# A nanobody against a Flavobacteriales plasmid stabilization protein

The surface covered by this nanobody consisted of an exposed strand near the target's N-terminus and the helices beside it, a mixture of hydrophobic and acidic side chains. The target was a plasmid stabilization protein from Flavobacteriales, or possibly one domain of it.

Target sequence: MGYKLQISEAADSDITHAIAYYEHIRKGLSIDFELCLEEGYADILRTPLGYQYRYEEVRVKFIRRFPFGIHYLVEGTDIYVLSVFHTSQNPKKWTNRLSSE

Starting nanobody: QVQLVESGGGSVQAGGSLRLSCAASGQAVSRIPVGWFRQAPGKEREGVAALKESLGIIYYADSVKGRFTVSLDNAKNTVYLQMNSLKPEDTALYYCAAVKSLPTRFRSPENYAYWGQGTQVTVSA

Predicted structure:
């Protein structure tokens, strides 16, 4: 039975803000972010139970190159992406943009 | 070039169901992300549901989650939006759209390059 990955409205909003941030820094950087994010989704779909819990039943897959984690739940064959958050170890100057979602 | 034609709109009472179809030509719908949008009078166009079938990725807006289901039929090159438990708030012109490039955002209309003409859905109380 194949898994389906469902992106929540909150996670879609998280991604939108990250893309805007990287596009502002350098044109085209947001495309690199999107490629790494899509790679992260593919990794989750391949091994949905292979990544560690961080809290409750939420699992986190950290994407390549960018300081972001995909936070998700697995219920049966459904994968629910709850958020795409900047890592807590990166500059705190970022937090107001992420928290205002 | 991708052409998209919506059908299946109509009038229904609250609690009813409708199935919208988006027939595509020019590219296989299994190879490109396809999204459903809606626009009520005086409102901005909002993303409702989307499917990137090649990876098994789905998006639903919070307002429709659990009531709407997006799916596709490869043989007919058609994407469906099954709308159950319809509410008057779902009244809108519904559009099918296909992506321009590599989207990881599904609800933003700027990411979609190809659009259908729209099909009207009206839900009476």

Every structure here was computed, and every effect on binding came from a model's assessment of the interface, with nothing measured. Residues were numbered sequentially along each chain, without an antibody numbering scheme.

At the start, the binder's CDR2 lay along the target strand, hydrogen bonding to the backbone of Leu5 and Ile7, while binder Lys52 formed a salt bridge with target Glu38. CDR3 reached across the helices. Each step was compared with the parent sequence, meaning the best design up to that point.

## 1. R107M

R107M ranked far lower than the parent sequence. Arg107, in the binder's CDR3, had formed salt bridges with target Glu9 and Asp12, and with methionine the model could not place the binder reliably. Methionine is long and flexible but uncharged, so this acidic patch probably missed its positive partner. The change was dropped.

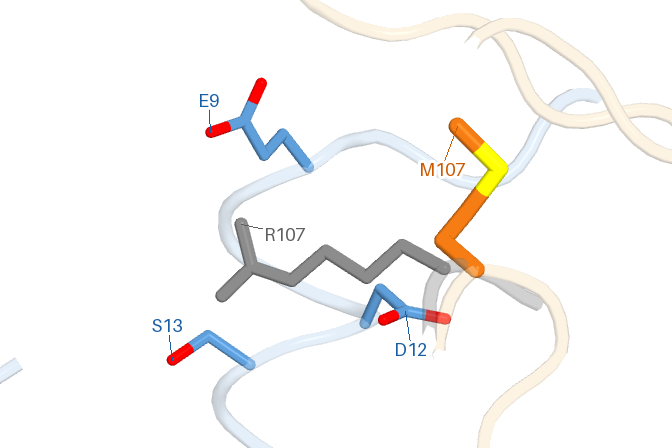
R107M laid onto the earlier pose near target Glu9, Asp12 and Ser13, with the old side chain gray, the new one orange and target residues blue. Here and below, any dashes link polar atoms that lie close in one sampled model; a bond that most other predictions lack is treated as absent in the text.

## 2. G56D/T104V/S108P

Predicted binding was greatly reduced by G56D/T104V/S108P, and no dependable complex emerged. In the parent sequence, binder Gly56 had bonded to the backbone of target Leu5, Thr104 had hydrogen bonded to target Glu34, and Ser108 had grazed target Thr16. Valine lacks threonine's hydroxyl, aspartate adds charge and proline constrains the backbone. Any of these could have been responsible, and all were discarded.

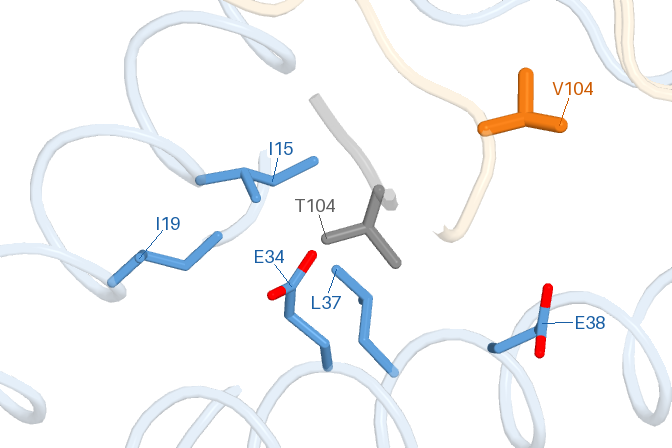
T104V laid onto the earlier pose, among target Ile15, Ile19, Glu34, Leu37 and Glu38.

## 3. G56T

G56T was predicted to boost binding. The new threonine in CDR2 kept glycine's backbone hydrogen bond to target Leu5. Elsewhere, binder Leu55 left target Glu38, and binder Arg107 lost its salt bridge to Asp12. These contacts did not explain the gain, although threonine favors extended backbones and may have steadied the strand pairing. This variant became the parent sequence.

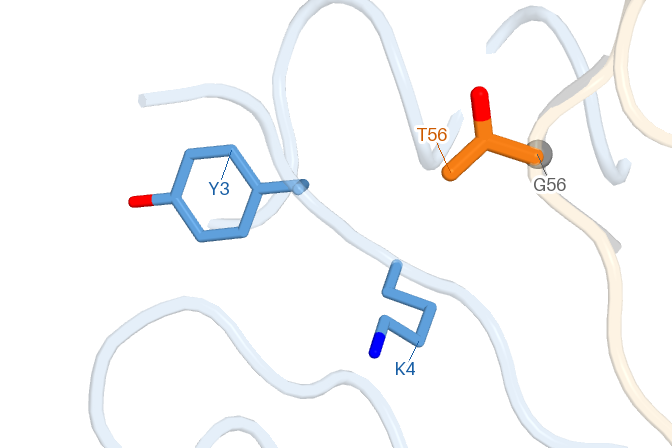
G56T beside target Tyr3 and Lys4.

## 4. L102F

With L102F, predicted binding was essentially unchanged. Leucine at this CDR3 position had rested against target Glu38, whereas phenylalanine leaned on neighboring Leu35. The larger side chain apparently traded one surface contact for another of similar value, and leucine stayed.

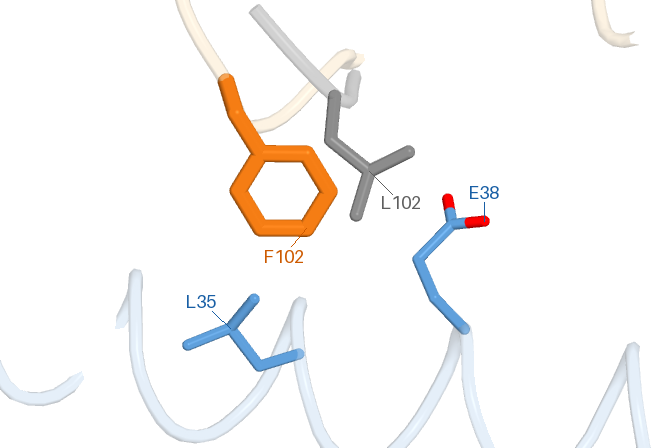
L102F next to target Leu35 and Glu38.

## 5. Y59T

Y59T was expected to hurt badly. The binder's Tyr59 had spread across target Ile7, Ser8, Glu9 and Asp12, where the strand ran into a helix. With threonine, the binder's placement became uncertain. A short side chain presumably could not cover the same ground as the broad ring, so tyrosine was kept.

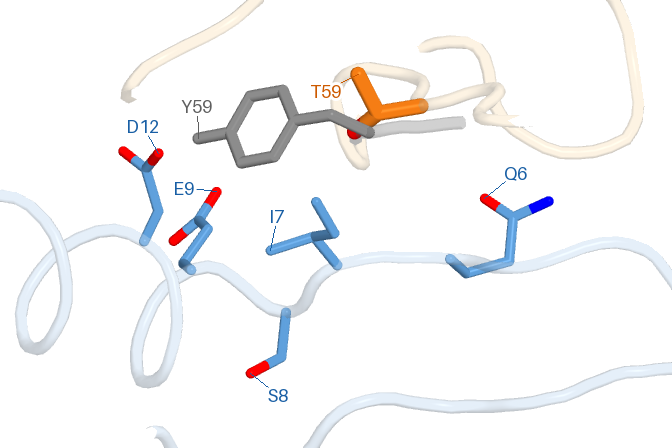
Y59T with the target stretch from Gln6 to Glu9, and Asp12.

## 6. Y59G/L102I/R105G

The modelled interaction got weaker with Y59G/L102I/R105G. Binder Gly59 only brushed target Ile7, and Ile102 found no lasting partner. Gly105 merely skimmed the helix where arginine had lain against target Thr16 and Ile19. Lost surface coverage was a likely cause, but it could not be assigned to one position, and none of the changes was retained.

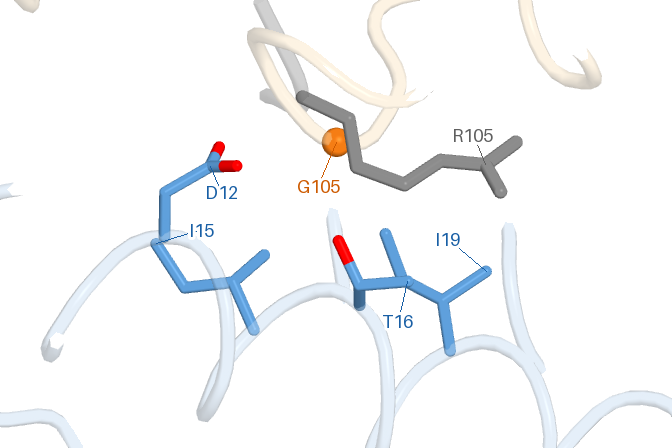
R105G facing target Asp12, Ile15, Thr16 and Ile19.

## 7. I57Y

I57Y ranked lower than the parent sequence and was set aside. The binder's Ile57 had nestled among target Leu5, Ile7, Tyr41 and Leu45, a hydrophobic patch between strand and helix. Tyrosine lost the Ile7 contact, suggesting that a flat ring fitted less well. Binder Arg107 regained its salt bridge to target Asp12 and bonded to Ser13, without making up the difference.

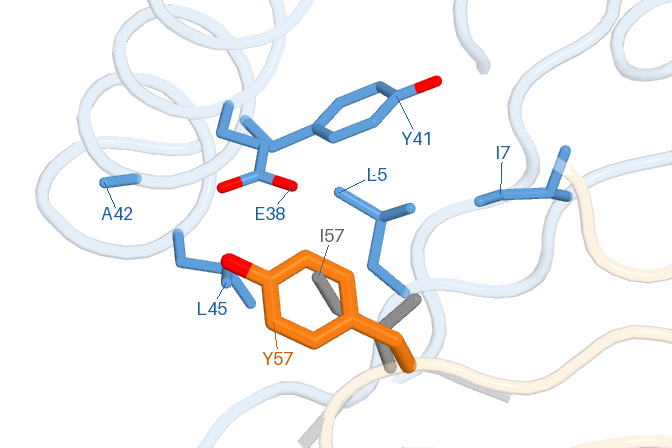
I57Y among target Leu5, Ile7, Glu38, Tyr41, Ala42 and Leu45.

## 8. L55M/I57L/R107Y

L55M/I57L/R107Y was predicted to diminish binding. Binder Met55 picked up a contact with target Glu38, but Leu57 no longer reached target Ile7 or Leu45. Tyr107 touched target Asp12 and formed a backbone hydrogen bond there, while the salt bridge to Glu9 disappeared. Either the poorer hydrophobic fit or the missing charge could have mattered, and the parent sequence stood.

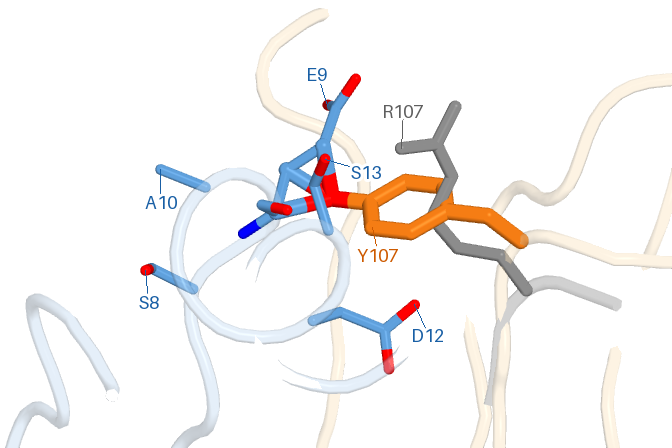
R107Y near target Ser8, Glu9, Ala10, Asp12 and Ser13.

## 9. L55F

Predicted binding was reduced by L55F. Leu55 in the binder's CDR2 had no persistent target contact, whereas phenylalanine lay against target Lys4, and binder Arg107 again paired with Asp12. The contacts offered no explanation for the decline, since both were gains. Phenylalanine was not adopted.

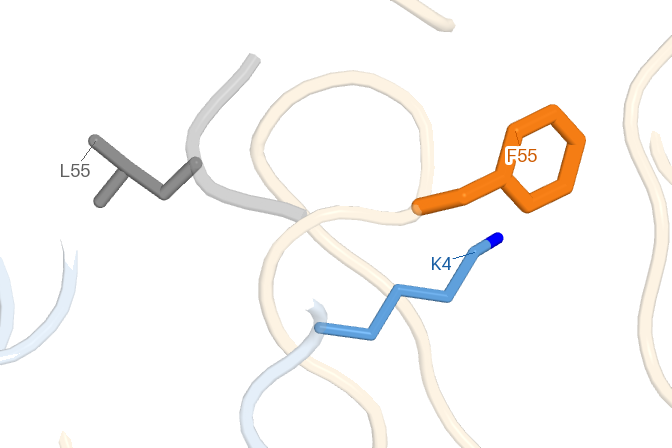
L55F beside target Lys4, with the old binder laid onto the new pose.

## 10. I57T

I57T ranked far lower, and the model no longer settled on a trustworthy arrangement. Threonine branches like isoleucine but is smaller and carries a hydroxyl. It probably left the target's Leu5, Ile7, Tyr41 and Leu45 poorly covered while bringing a polar group into hydrophobic surroundings. The binder kept Ile57.

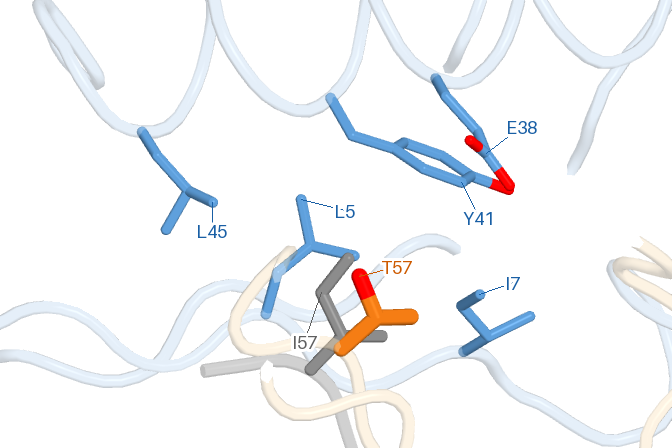
I57T with target Leu5, Ile7, Glu38, Tyr41 and Leu45.

## 11. L55S/T56S/F106Y

The modelled interaction got stronger with L55S/T56S/F106Y. Binder Ser55 lightly touched target Glu38 and Leu45. Ser56 preserved the backbone bond to target Leu5 and added a contact with Leu45. In CDR3, Tyr106 did what phenylalanine had done, touching target Ile7 and making a backbone hydrogen bond to Asp12, while binder Leu102 gained contact with Glu34.

Smaller side chains may have let CDR2 settle closer to the helix, but no change could be credited alone. All three entered the parent sequence.

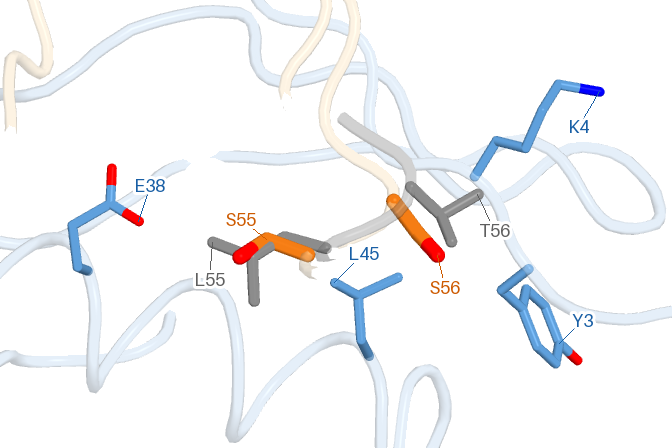
T56S and L55S near target Tyr3, Lys4, Glu38 and Leu45.

## 12. P103S

P103S was expected to help and was carried forward. Both proline and serine at this CDR3 position made only glancing contact with target Glu34 and Glu38. Elsewhere, binder Arg107 gained a backbone hydrogen bond to target Asp12, and binder Leu102 lost its contact with Glu34. The benefit may have been indirect, with the removal of proline's ring letting the loop adjust.

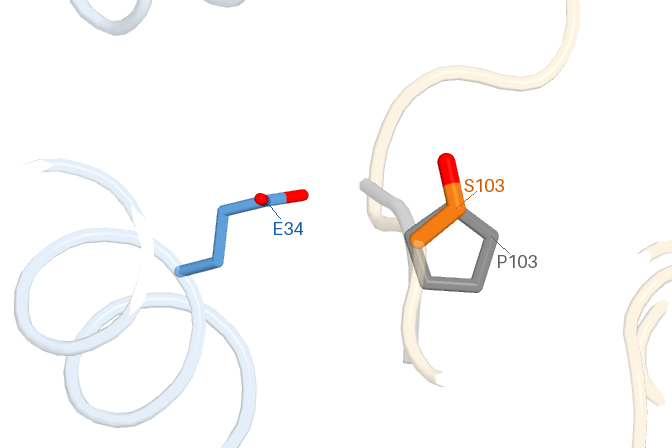
P103S beside target Glu34.

## 13. I57W

I57W was predicted to diminish binding sharply. Tryptophan kept isoleucine's contacts with target Leu5, Ile7 and Tyr41 and even hydrogen bonded to Glu38. However, binder Leu102 and Thr104 lost their contacts with Glu38, and Arg107 exchanged its backbone bond to Asp12 for a salt bridge. The bulky ring may have disturbed the seating of CDR3, and it was rejected.

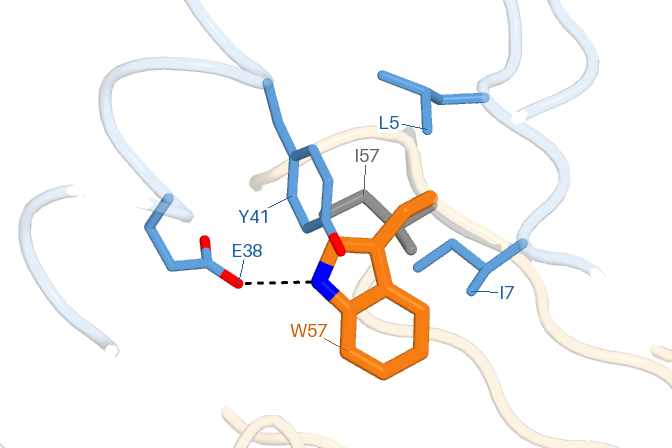
I57W among target Leu5, Ile7, Glu38 and Tyr41.

## 14. I57Y

On the updated parent sequence, I57Y ranked far lower. Isoleucine had touched target Leu5, Ile7 and Tyr41, but tyrosine now left the binder without a well-defined position. The penalty was larger than in step 7, perhaps because the revised loops left less room for a ring. Isoleucine again remained.

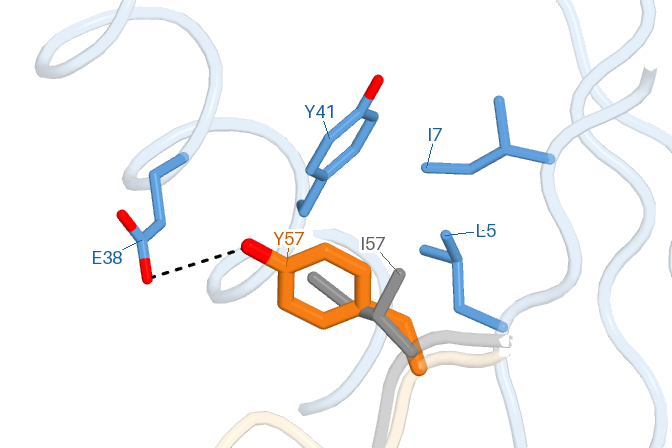
I57Y with target Leu5, Ile7, Glu38 and Tyr41.

## 15. S56T/I58K/L102S

Predicted binding was strongly reduced by S56T/I58K/L102S, so the set was discarded. Binder Thr56 kept serine's contacts. Lys58 maintained the backbone bonds to target Leu5 and Ile7 but lost contact with Lys4, whose like charge may have repelled it. Ser102 replaced leucine's contacts with target Leu35 and Glu38 by a hydrogen bond to Glu38, possibly a poor trade. These effects could not be separated.

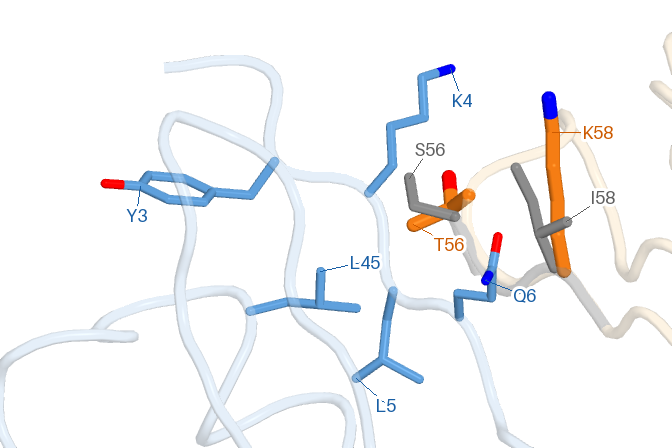
I58K and S56T alongside target Tyr3, Lys4, Leu5, Gln6 and Leu45.

## 16. S56A/Y59L/L102V

The modelled interaction got much weaker with S56A/Y59L/L102V. Binder Ala56 behaved like serine, while Val102 retained only target Leu35. Leu59 touched target Ile7 and Asp12 but gave up Ser8 and Glu9. Binder Ile58 also lost its Lys4 contact, and Arg107 its backbone bond to Asp12. Losing tyrosine was a plausible cause, given step 5, though it was not isolated here. Nothing was carried forward.

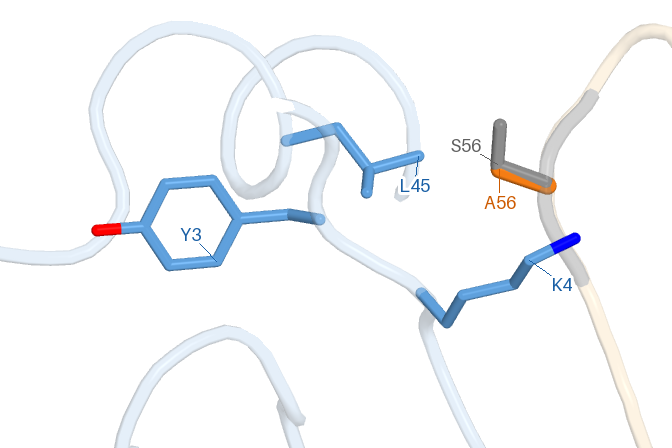
S56A near target Tyr3, Lys4 and Leu45.

## 17. Y59R

Y59R was expected to hurt substantially and was not kept. Arginine formed a salt bridge with target Asp12 and touched Ile7, but abandoned Ser8 and Glu9. Binder Tyr106 lost its contacts with target Ile7 and Asp12, and Leu102 left Glu38, although Arg107 gained polar contacts. Complementary charge apparently could not replace the ring, which may also have supported CDR3.

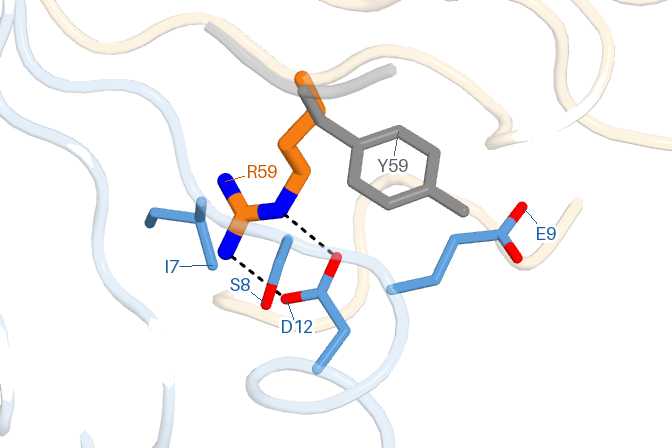
Y59R facing target Ile7, Ser8, Glu9 and Asp12.

## 18. I58S

I58S left predicted binding about the same. Serine preserved the backbone bonds to target Leu5 and Ile7, while the Lys4 contact vanished, as did binder Ser56's contact with Leu45. This position therefore seemed to contribute mainly through its backbone. Without a gain, isoleucine stayed.

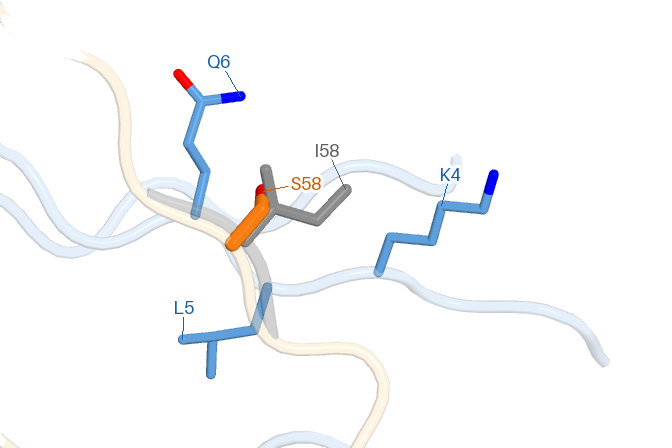
I58S along target Lys4, Leu5 and Gln6.

## 19. S108T

S108T ranked level with the parent sequence. Serine in CDR3 had grazed target Thr16, and threonine brushed both Thr16 and Asp12. An extra methyl group at the interface's edge seemed to matter little, and serine was retained.

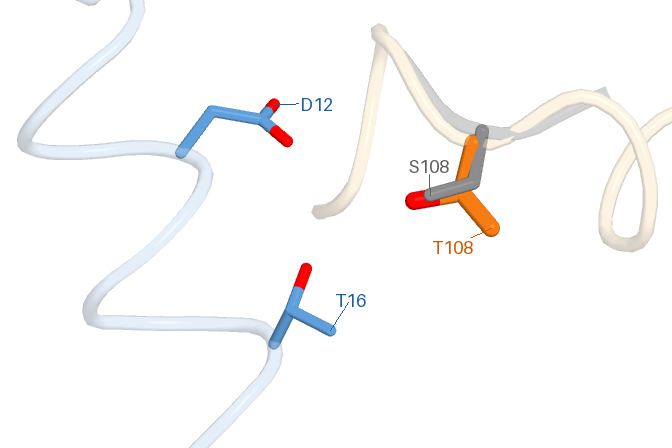
S108T near target Asp12 and Thr16.

## The final design and the target's preferences

The best design overall came from step 12. It carried L55S/G56S/P103S/F106Y relative to the start, ranked far higher, and had a confidently predicted interface.

Final nanobody: QVQLVESGGGSVQAGGSLRLSCAASGQAVSRIPVGWFRQAPGKEREGVAALKESSSIIYYADSVKGRFTVSLDNAKNTVYLQMNSLKPEDTALYYCAAVKSLSTRYRSPENYAYWGQGTQVTVSA

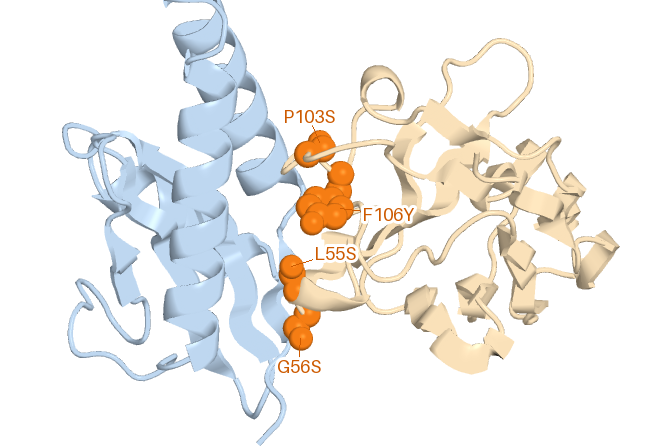
The final complex, with the target pale blue, the binder pale orange and side chains that differ from the start as orange spheres.

The predictions favored a CDR2 paired with the target strand through the backbone of binder positions 56 and 58. Position 57 needed isoleucine against target Leu5, Ile7 and Tyr41, since both smaller polar and larger aromatic replacements ranked lower. Position 59 favored tyrosine across target Ser8, Glu9 and Asp12. Small serines at 55 and 56 did well in combination with Tyr106.

In CDR3, the predictions favored arginine at 107 facing target Glu9 and Asp12, and serine over proline at 103. Binder Thr104 against target Glu34, Arg105 along Thr16 and Ile19, and Lys52 paired with Glu38 also carried the interface, though none was tested alone. There was some latitude for serine at 58, phenylalanine at 102 and threonine at 108.

The changes to avoid were rings at 55 or 57, threonine at 57, and the loss of Tyr59 or of the charge at 107. Extra salt bridges to target Asp12 appeared in several lower-ranking designs, so the predictions favored preserving the fit along the strand and its hydrophobic patch over adding charged contacts.